Shaping an antibody interface against a LexA family protein

A lone cysteine, in a loop just past the end of a strand, is the most distinctive residue of the site considered here on a LexA family protein from Mitsuokella. The binder is an antibody Fv, numbered sequentially along each of its VH and VL chains. All structures and changes in binding described here come from computation rather than measurement.

Target sequence: MISGKFFALRVCGHSMEPRIQEGDVVIVRRQNYVENGEIAIVLIDGEEATAKEVKESADGITLIGHNTAVYTPHFYSAQEVKNLPVQIIGRVVQSIRKF

Starting design: VH: EVQLVESGGGLVQPGGSLRLSCAASGFTLGDYYMHWVRQAPGKGLEWVASILPLAELISYADSVKGRFTISADTSKNTAYLQMNSLRAEDTAVYYCARKEIPGVDPDTTITGLDYWGQGTLVTVSS VL: DIQMTQSPSSLSASVGDRVTITCRASQSIRKYLAWYQQKPGKAPKLLIYSASTLQSGVPSRFSGSRSGTDFTLTISSLQPEDFATYYCQQSYRPPLLTFGQGTKVEIK

Structure prediction before any mutation:
């Protein structure tokens, strides 16, 4: 039984459009890291989660939306990542859209 | 109107099997987490299993792993719980219940089990 | 795994009383806590989700709150129809669910 390894979320916002649209269901693998360019579920300040492309560097983490009309890339310094905190809680591995 | 109707409960001897059904109406079952929750006589609620047919995700409580199998037939809008190798401690009323897929972006929304069936009684006794 | 501990296990109260039920999680579950009401012979009914959000159709005398890993269900003025058993339930790691053991509210 692989209970808790994967979970599903419904996307309620527009920041990852057009690739991931509002109403899409994403399948997420529980893990605390992603490779640069992958889409993660990121928990900010312990309370708010978002689906974003992640770029990590020695200096911090940049969250990148695919819809620049609603989300400008946001850099979090290494200090902010520690202190807010900013936590990767899973990697988006699939999206499902019904027409 | 959202409705869930369980069936298939009954009296069975230890080691026996039963198949429970949860017939849904008023919504598309495959788009929701469907959960089985049981309640032993005079006891509290215990989560048993869940399925999200859309994503083919299935989970079980440790107490039933290897003995119970949850499934769904989306063409019949029905979820099932196949219970094998039944034990006396499996005696309970079995409820099916619906839960929305949690939302994300801009914020996480996790609802509760918003609709429940009436329950079906399973008695495991010699 | 996550344990949910309710207190008290039972209480006696009169109509009009303010009633408070507490649920403690063994680790952080953020706000992902629901409350249910169950009357004898009936299925549970969802009252509150996300710690403090009232389900549609539930009277405003019911409220929920969170302080860290401690969650509270409050009934501001107990009514005759509120005598029931109340359960908390966490869903921090979907699809896994864990229920508290229940709190029975009885007429004094």
């Amino acid at each position: 039984m692989i209970s808790g390894k994967f979970f599903a979320l419904r996307v309620c916002g527009h920041s990852m459009e057009p690739r991931i649209q509002e109403g899409d269901v994403v399948i997420v693998r529980r893990q605390n890291y992603v490779e640069n360019g992958e889409i993660a579920i990121v928990l900010i300040d312990g309370e708010e989660a978002t689906a974003k492309e992640v770029k990590e560097s020695a200096d911090g983490i940049t969250l990148i939306g695919h819809n620049t009309a609603v989300y400008t890339p946001h850099f979090y310094s290494a200090q902010e990542v520690k202190n807010l905190p900013v936590q990767i809680i899973g990697r988006v591995v699939q999206s499902i859209r019904k027409f | 109107e959202v409705q869930l109707v369980e069936s298939g409960g009954g009296l069975v001897q230890p080691g026996g099997s039963l198949r429970l059904s949860c017939a849904a109406s008023g919504f598309t079952l495959g788009d929701y987490y469907m959960h089985w929750v049981r309640q032993a006589p005079g006891k509290g609620l215990e989560w048993v299993a869940s399925i999200l047919p859309l994503a083919e995700l299935i989970s079980y409580a440790d107490s039933v792993k290897g003995r119970f199998t949850i499934s769904a037939d989306t063409s019949k809008n029905t979820a099932y719980l196949q219970m094998n190798s039944l034990r006396a401690e499996d005696t309970a009323v079995y409820y099916c219940a619906r839960k929305e897929i949690p939302g994300v972006d801009p914020d996480t929304t996790i609802t509760g089990l918003d609709y429940w069936g009436q329950g079906t009684l399973v008695t495991v006794s010699s | 795994d996550i344990q949910m501990t309710q207190s008290p296990s039972s209480l006696s109260a009169s109509v009009g009383d303010r009633v408070t039920i507490t649920c403690r999680a063994s680790q952080s579950i953020r706000k992902y806590l629901a409350w249910y009401q169950q009357k004898p012979g009936k299925a549970p009914k969802l009252l509150i989700y996300s710690a403090s959000t009232l389900q549609s159709g539930v009277p405003s005398r019911f409220s929920g709150s969170r302080s860290g890993t401690d969650f509270t269900l409050t009934i501001s003025s107990l009514q005759p129809e509120d005598f029931a058993t109340y359960y908390c339930q966490q869903s921090y790691r979907p699809p896994l669910l864990t229920f508290g053991q229940g709190t029975k509210v009885e007429i004094k």

Initially, CDR-H3 runs along target residues A8 to G13, while CDR-H2 covers target F7, V25, I27 and I96. Each candidate is built from, and compared with, the best design so far, called the parent.

The first candidate, VH A55->I/VH S59->R, is predicted to impair binding greatly. In CDR-H2, isoleucine meets target I27 as alanine does, and arginine adds a hydrogen bond to the target G4 backbone. However, VH L54 loses target K98 and VL R30 loses target L43, suggesting that the added bulk shifts the Fv.

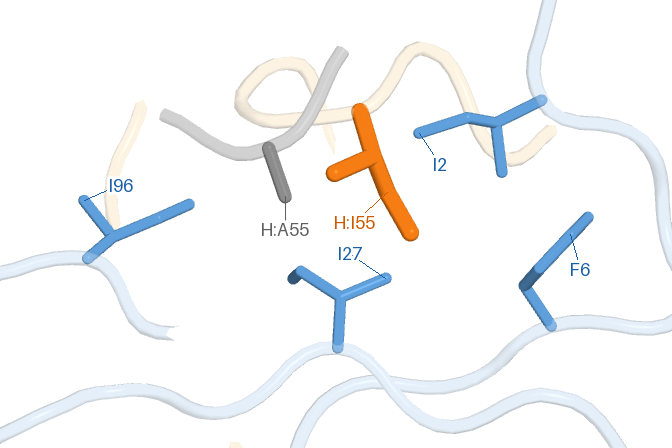
VH A55->I near target I27 and I96, with the old side chain gray, the new one orange and target residues blue. Here and below, any dashes link polar atoms that lie close in one sampled model; only those that persist from model to model count as bonds in the text.

VH D105->H/VH D107->Y, in CDR-H3, is predicted to impair binding. Histidine gives up a salt bridge to target K52 and a hydrogen bond to target T50. Tyrosine removes a negative charge near target E48 but finds no stable partner, and that relief apparently cannot cover the loss.

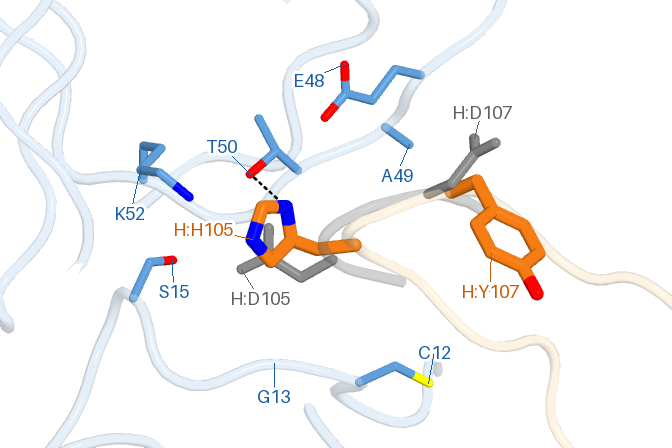
VH D105->H/VH D107->Y with target E48, T50 and K52.

For VH I101->L/VH D105->Y, the prediction is severely impaired binding. The parent's isoleucine lies against target A8, L9, R10 and V25, and its aspartate pairs with target K52. The candidate cannot be placed reliably, so its new contacts are unknown.

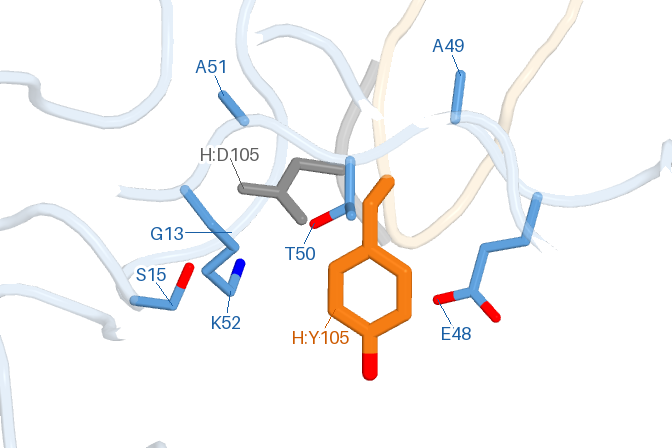
VH D105->Y with target T50, A51 and K52.

VH V104->R/VH D105->E is predicted to impair binding sharply. Valine rests on target L9 and V11, and its backbone hydrogen-bonds to target R10 and C12. No dependable arrangement emerges for the candidate; arginine plausibly suits this hydrophobic spot poorly, and glutamate may be too long to mimic aspartate.

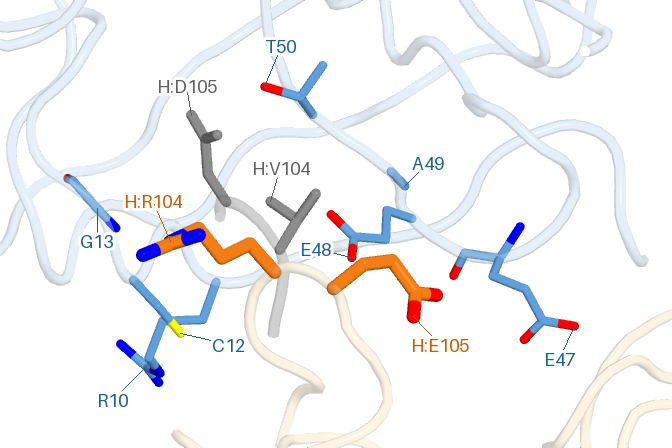
VH V104->R/VH D105->E laid onto the parent's pose, beside target R10, C12 and T50.

A large impairment of binding is predicted for VH Y33->F/VH P102->S. The CDR-H1 tyrosine only grazes target F7 and A8, whereas the proline contacts target L9 and pairs its backbone with target R10. Serine could loosen CDR-H3, but the modelled complex is too uncertain to tell.

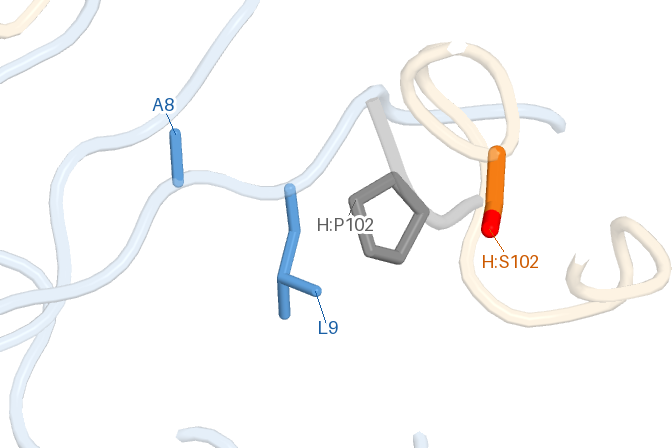
VH P102->S laid onto the parent's pose, beside target A8 and L9.

VH A55->V/VL Y32->F leaves predicted binding essentially unchanged, and the parent stays. Valine keeps the contact with target I27, while phenylalanine, in CDR-L1, loses a faint one with target E47. VH L54 again parts from target K98, so that loss alone is unlikely to explain the first candidate.

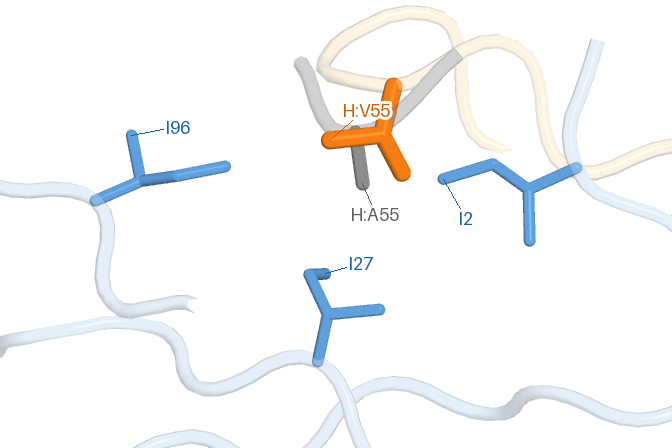
VH A55->V among target I2, I27 and I96.

VH I101->L/VL P94->I is predicted to impair binding. Leucine retains target V25 but loses target A8, L9 and R10. In CDR-L3, the new isoleucine preserves a backbone hydrogen bond to target R30 and gains target F7. The likelier cost is thus at VH 101, where shape seems to matter beyond hydrophobicity.

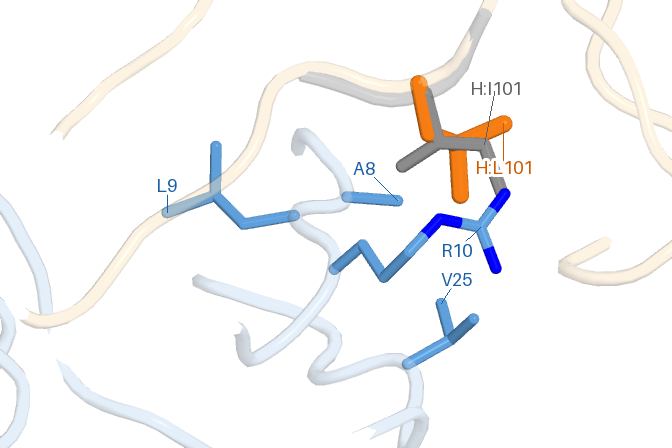
VH I101->L with target A8, L9, R10 and V25.

VH P106->Y/VL R30->Q is predicted to improve binding and becomes the parent. Where proline merely brushes target E48 and A49, tyrosine lies against target C12 and G13, with a backbone hydrogen bond to the cysteine. Glutamine, in CDR-L1, trades target L43 for G46. Elsewhere, VH L57 gains target F6, VH V104 gains target I41, and VH D107 leaves the like charge of target E48. The benefit may therefore be spread across the interface.

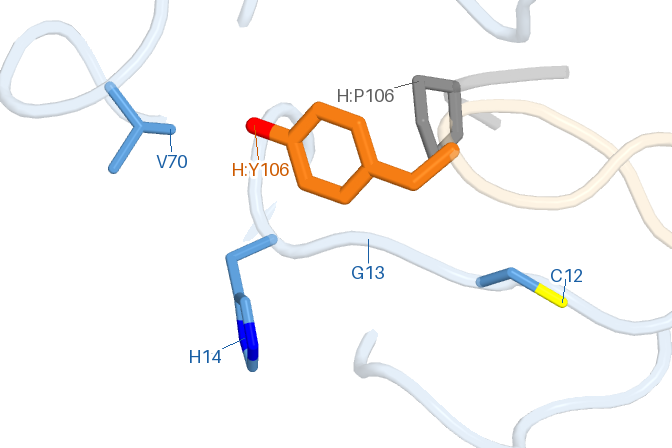
VH P106->Y beside target C12, G13 and H14.

With VH T108->D/VH T109->S, binding is predicted to improve, and both CDR-H3 mutations are carried forward. VH T108 touches target A49, but neither new residue holds a lasting contact, and the backbone bond from VH Y106 to target C12 disappears. The contacts do not explain this gain.

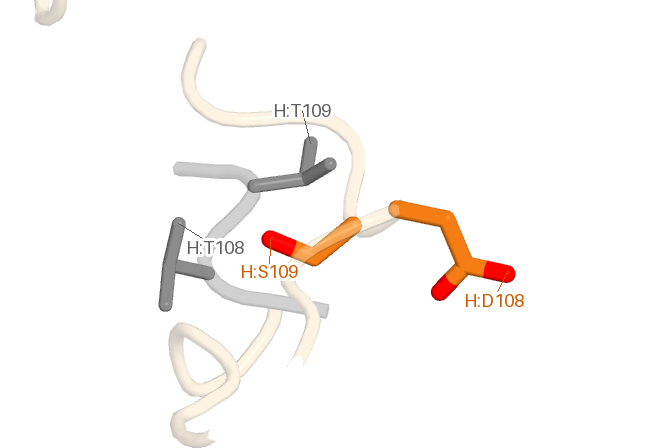
VH T108->D/VH T109->S, with the old binder laid onto the new pose and no target residue close enough to draw.

VH D31->G/VH Y33->R is predicted to impair binding greatly. In the current parent, the aspartate forms a salt bridge with target K98 and the tyrosine hydrogen-bonds to the target A8 backbone. The candidate has no reliable placement, perhaps because CDR-H1 loses both polar anchors.

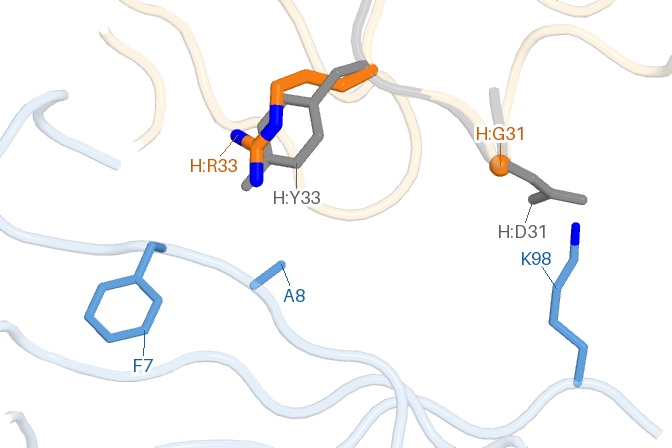
VH D31->G/VH Y33->R laid onto the parent's pose, near target F7, A8 and K98.

Predicted binding is heavily impaired by VH I101->K/VL P94->S. No trustworthy complex results. Lysine would bring a charge to the surface around target L9 and V25 that isoleucine covers, and serine may relax the backbone that bonds to target R30.

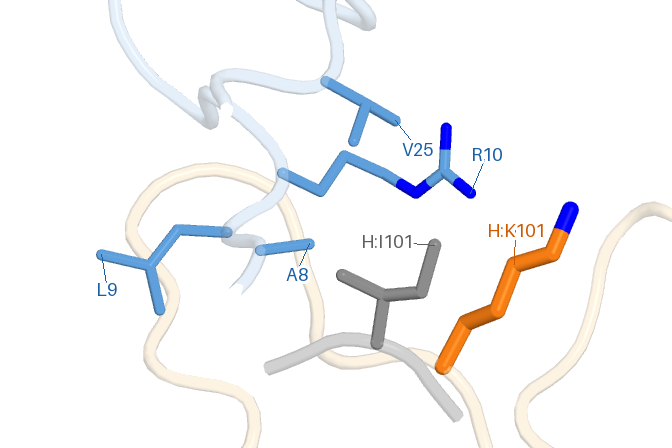
VH I101->K laid onto the parent's pose, with target A8, L9, R10 and V25.

VH V104->M/VH Y106->V is predicted to impair binding severely. Methionine keeps most of the packing at VH 104 but loses target A49 and the backbone bond to target C12. At VH 106, a glancing contact moves from target C12 to E47 and E48. VH D105 also loses hydrogen bonds to target A49 and T50, suggesting a displaced loop.

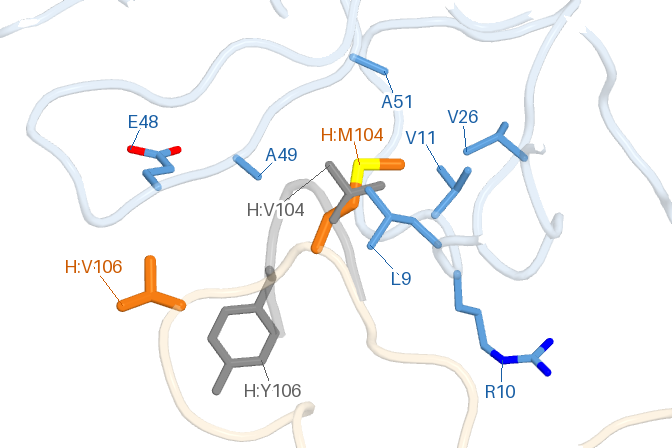
VH V104->M/VH Y106->V with target L9, V11, E48 and A49.

For VH D31->Y/VH I58->L, a large impairment is predicted. Tyrosine still touches target K98 but cannot form the salt bridge, and the backbone hydrogen bond from VH 58 to target S3 fades to a light contact. New CDR-H3 contacts with target C12, G13 and A49 apparently do not compensate.

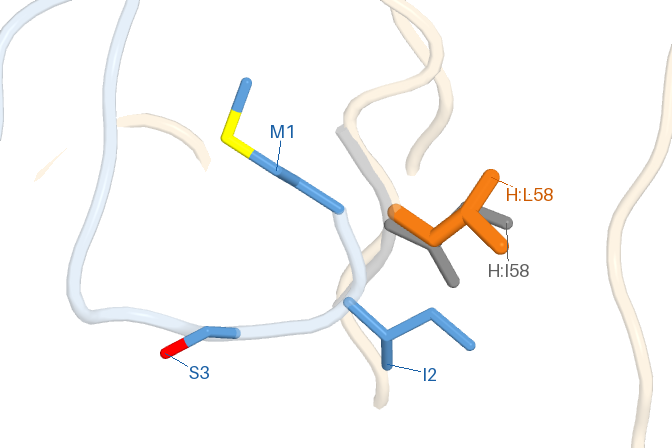
VH I58->L beside target M1, I2 and S3.

VH P102->L/VH V104->W is predicted to impair binding drastically. Both original residues contact target L9 and pair with the target backbone. The candidate's position is unresolved, though tryptophan is probably too large for the space valine fills among target V11, I41 and T50.

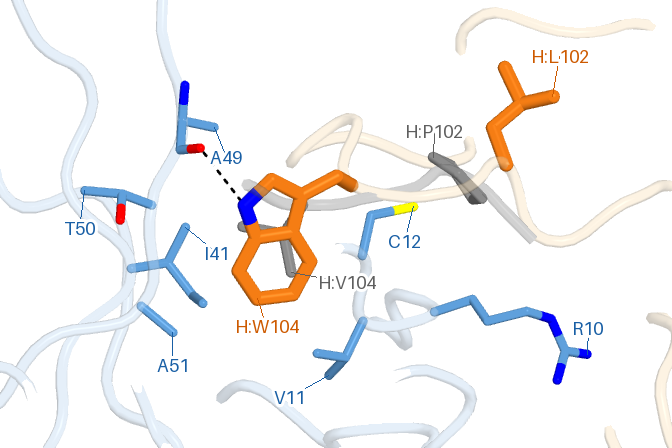
VH P102->L/VH V104->W with target R10, V11, I41 and T50.

VH Y106->M/VL Q30->N greatly impairs predicted binding. Methionine, like tyrosine, only skims target C12. The shorter asparagine keeps glutamine's hydrogen bond to the target G46 backbone but loses its packing against target L43 and G46. These modest differences do not fully explain so large an effect.

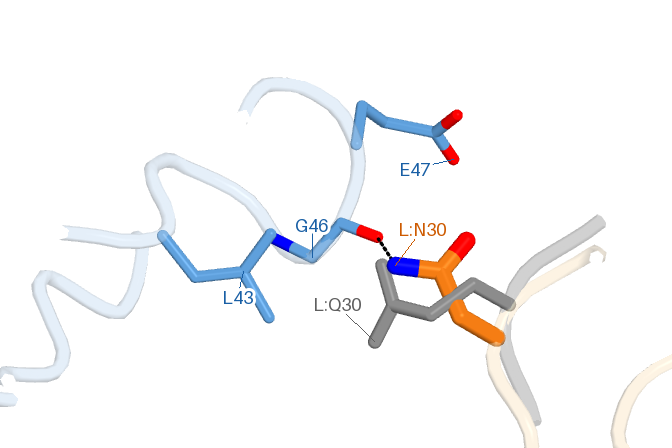
VL Q30->N beside target L43, G46 and E47.

VL Q30->R/VL P95->D is predicted to improve binding, and both mutations are kept. The restored arginine lies against target L43 and E47, hydrogen-bonding to the backbone of target E47 instead of G46. In CDR-L3, a proline that scarcely reaches target F6 gives way to an aspartate that forms a salt bridge with target R30. Both charges suit their surroundings, so either may contribute.

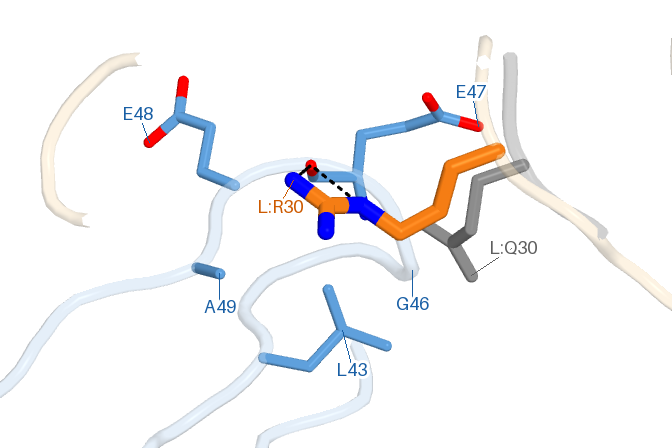
VL Q30->R with target L43, G46, E47 and E48.

This candidate is the best overall and is predicted to bind far better than the starting design. It carries VH P106->Y/VH T108->D/VH T109->S/VL P95->D, with VL 30 back at its original arginine.

Final design: VH: EVQLVESGGGLVQPGGSLRLSCAASGFTLGDYYMHWVRQAPGKGLEWVASILPLAELISYADSVKGRFTISADTSKNTAYLQMNSLRAEDTAVYYCARKEIPGVDYDDSITGLDYWGQGTLVTVSS VL: DIQMTQSPSSLSASVGDRVTITCRASQSIRKYLAWYQQKPGKAPKLLIYSASTLQSGVPSRFSGSRSGTDFTLTISSLQPEDFATYYCQQSYRPDLLTFGQGTKVEIK

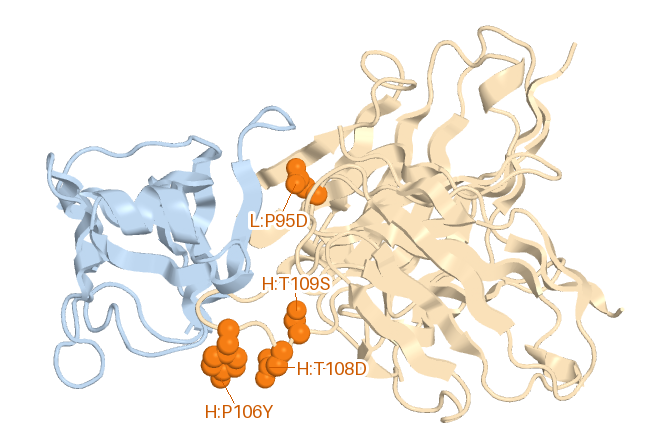
The final complex, with the target pale blue, the binder pale orange and side chains that differ from the start as orange spheres.

Against this target, the predictions favor a CDR-H3 whose backbone pairs with target R10 and C12. Its core is VH I101, P102 and V104, compact hydrophobic residues around target L9, followed by VH D105 facing target T50 and K52. Tyrosine is the favored residue tried at VH 106, beside the cysteine, and VH D108 and S109 accompany a gain without lasting contacts. Because mutations come in pairs, these individual preferences remain inferences.

Around that core, the predictions favor hydrophobic CDR-H2 residues, with alanine or valine at VH 55, and complementary charges: VH D31 for target K98, VL D95 for target R30, and a long side chain such as arginine at VL 30 near target L43 and E47. They disfavor charge, extra bulk or altered branching at VH 101 and 104, replacement of VH P102, and loss of the aspartates that meet the target's lysines.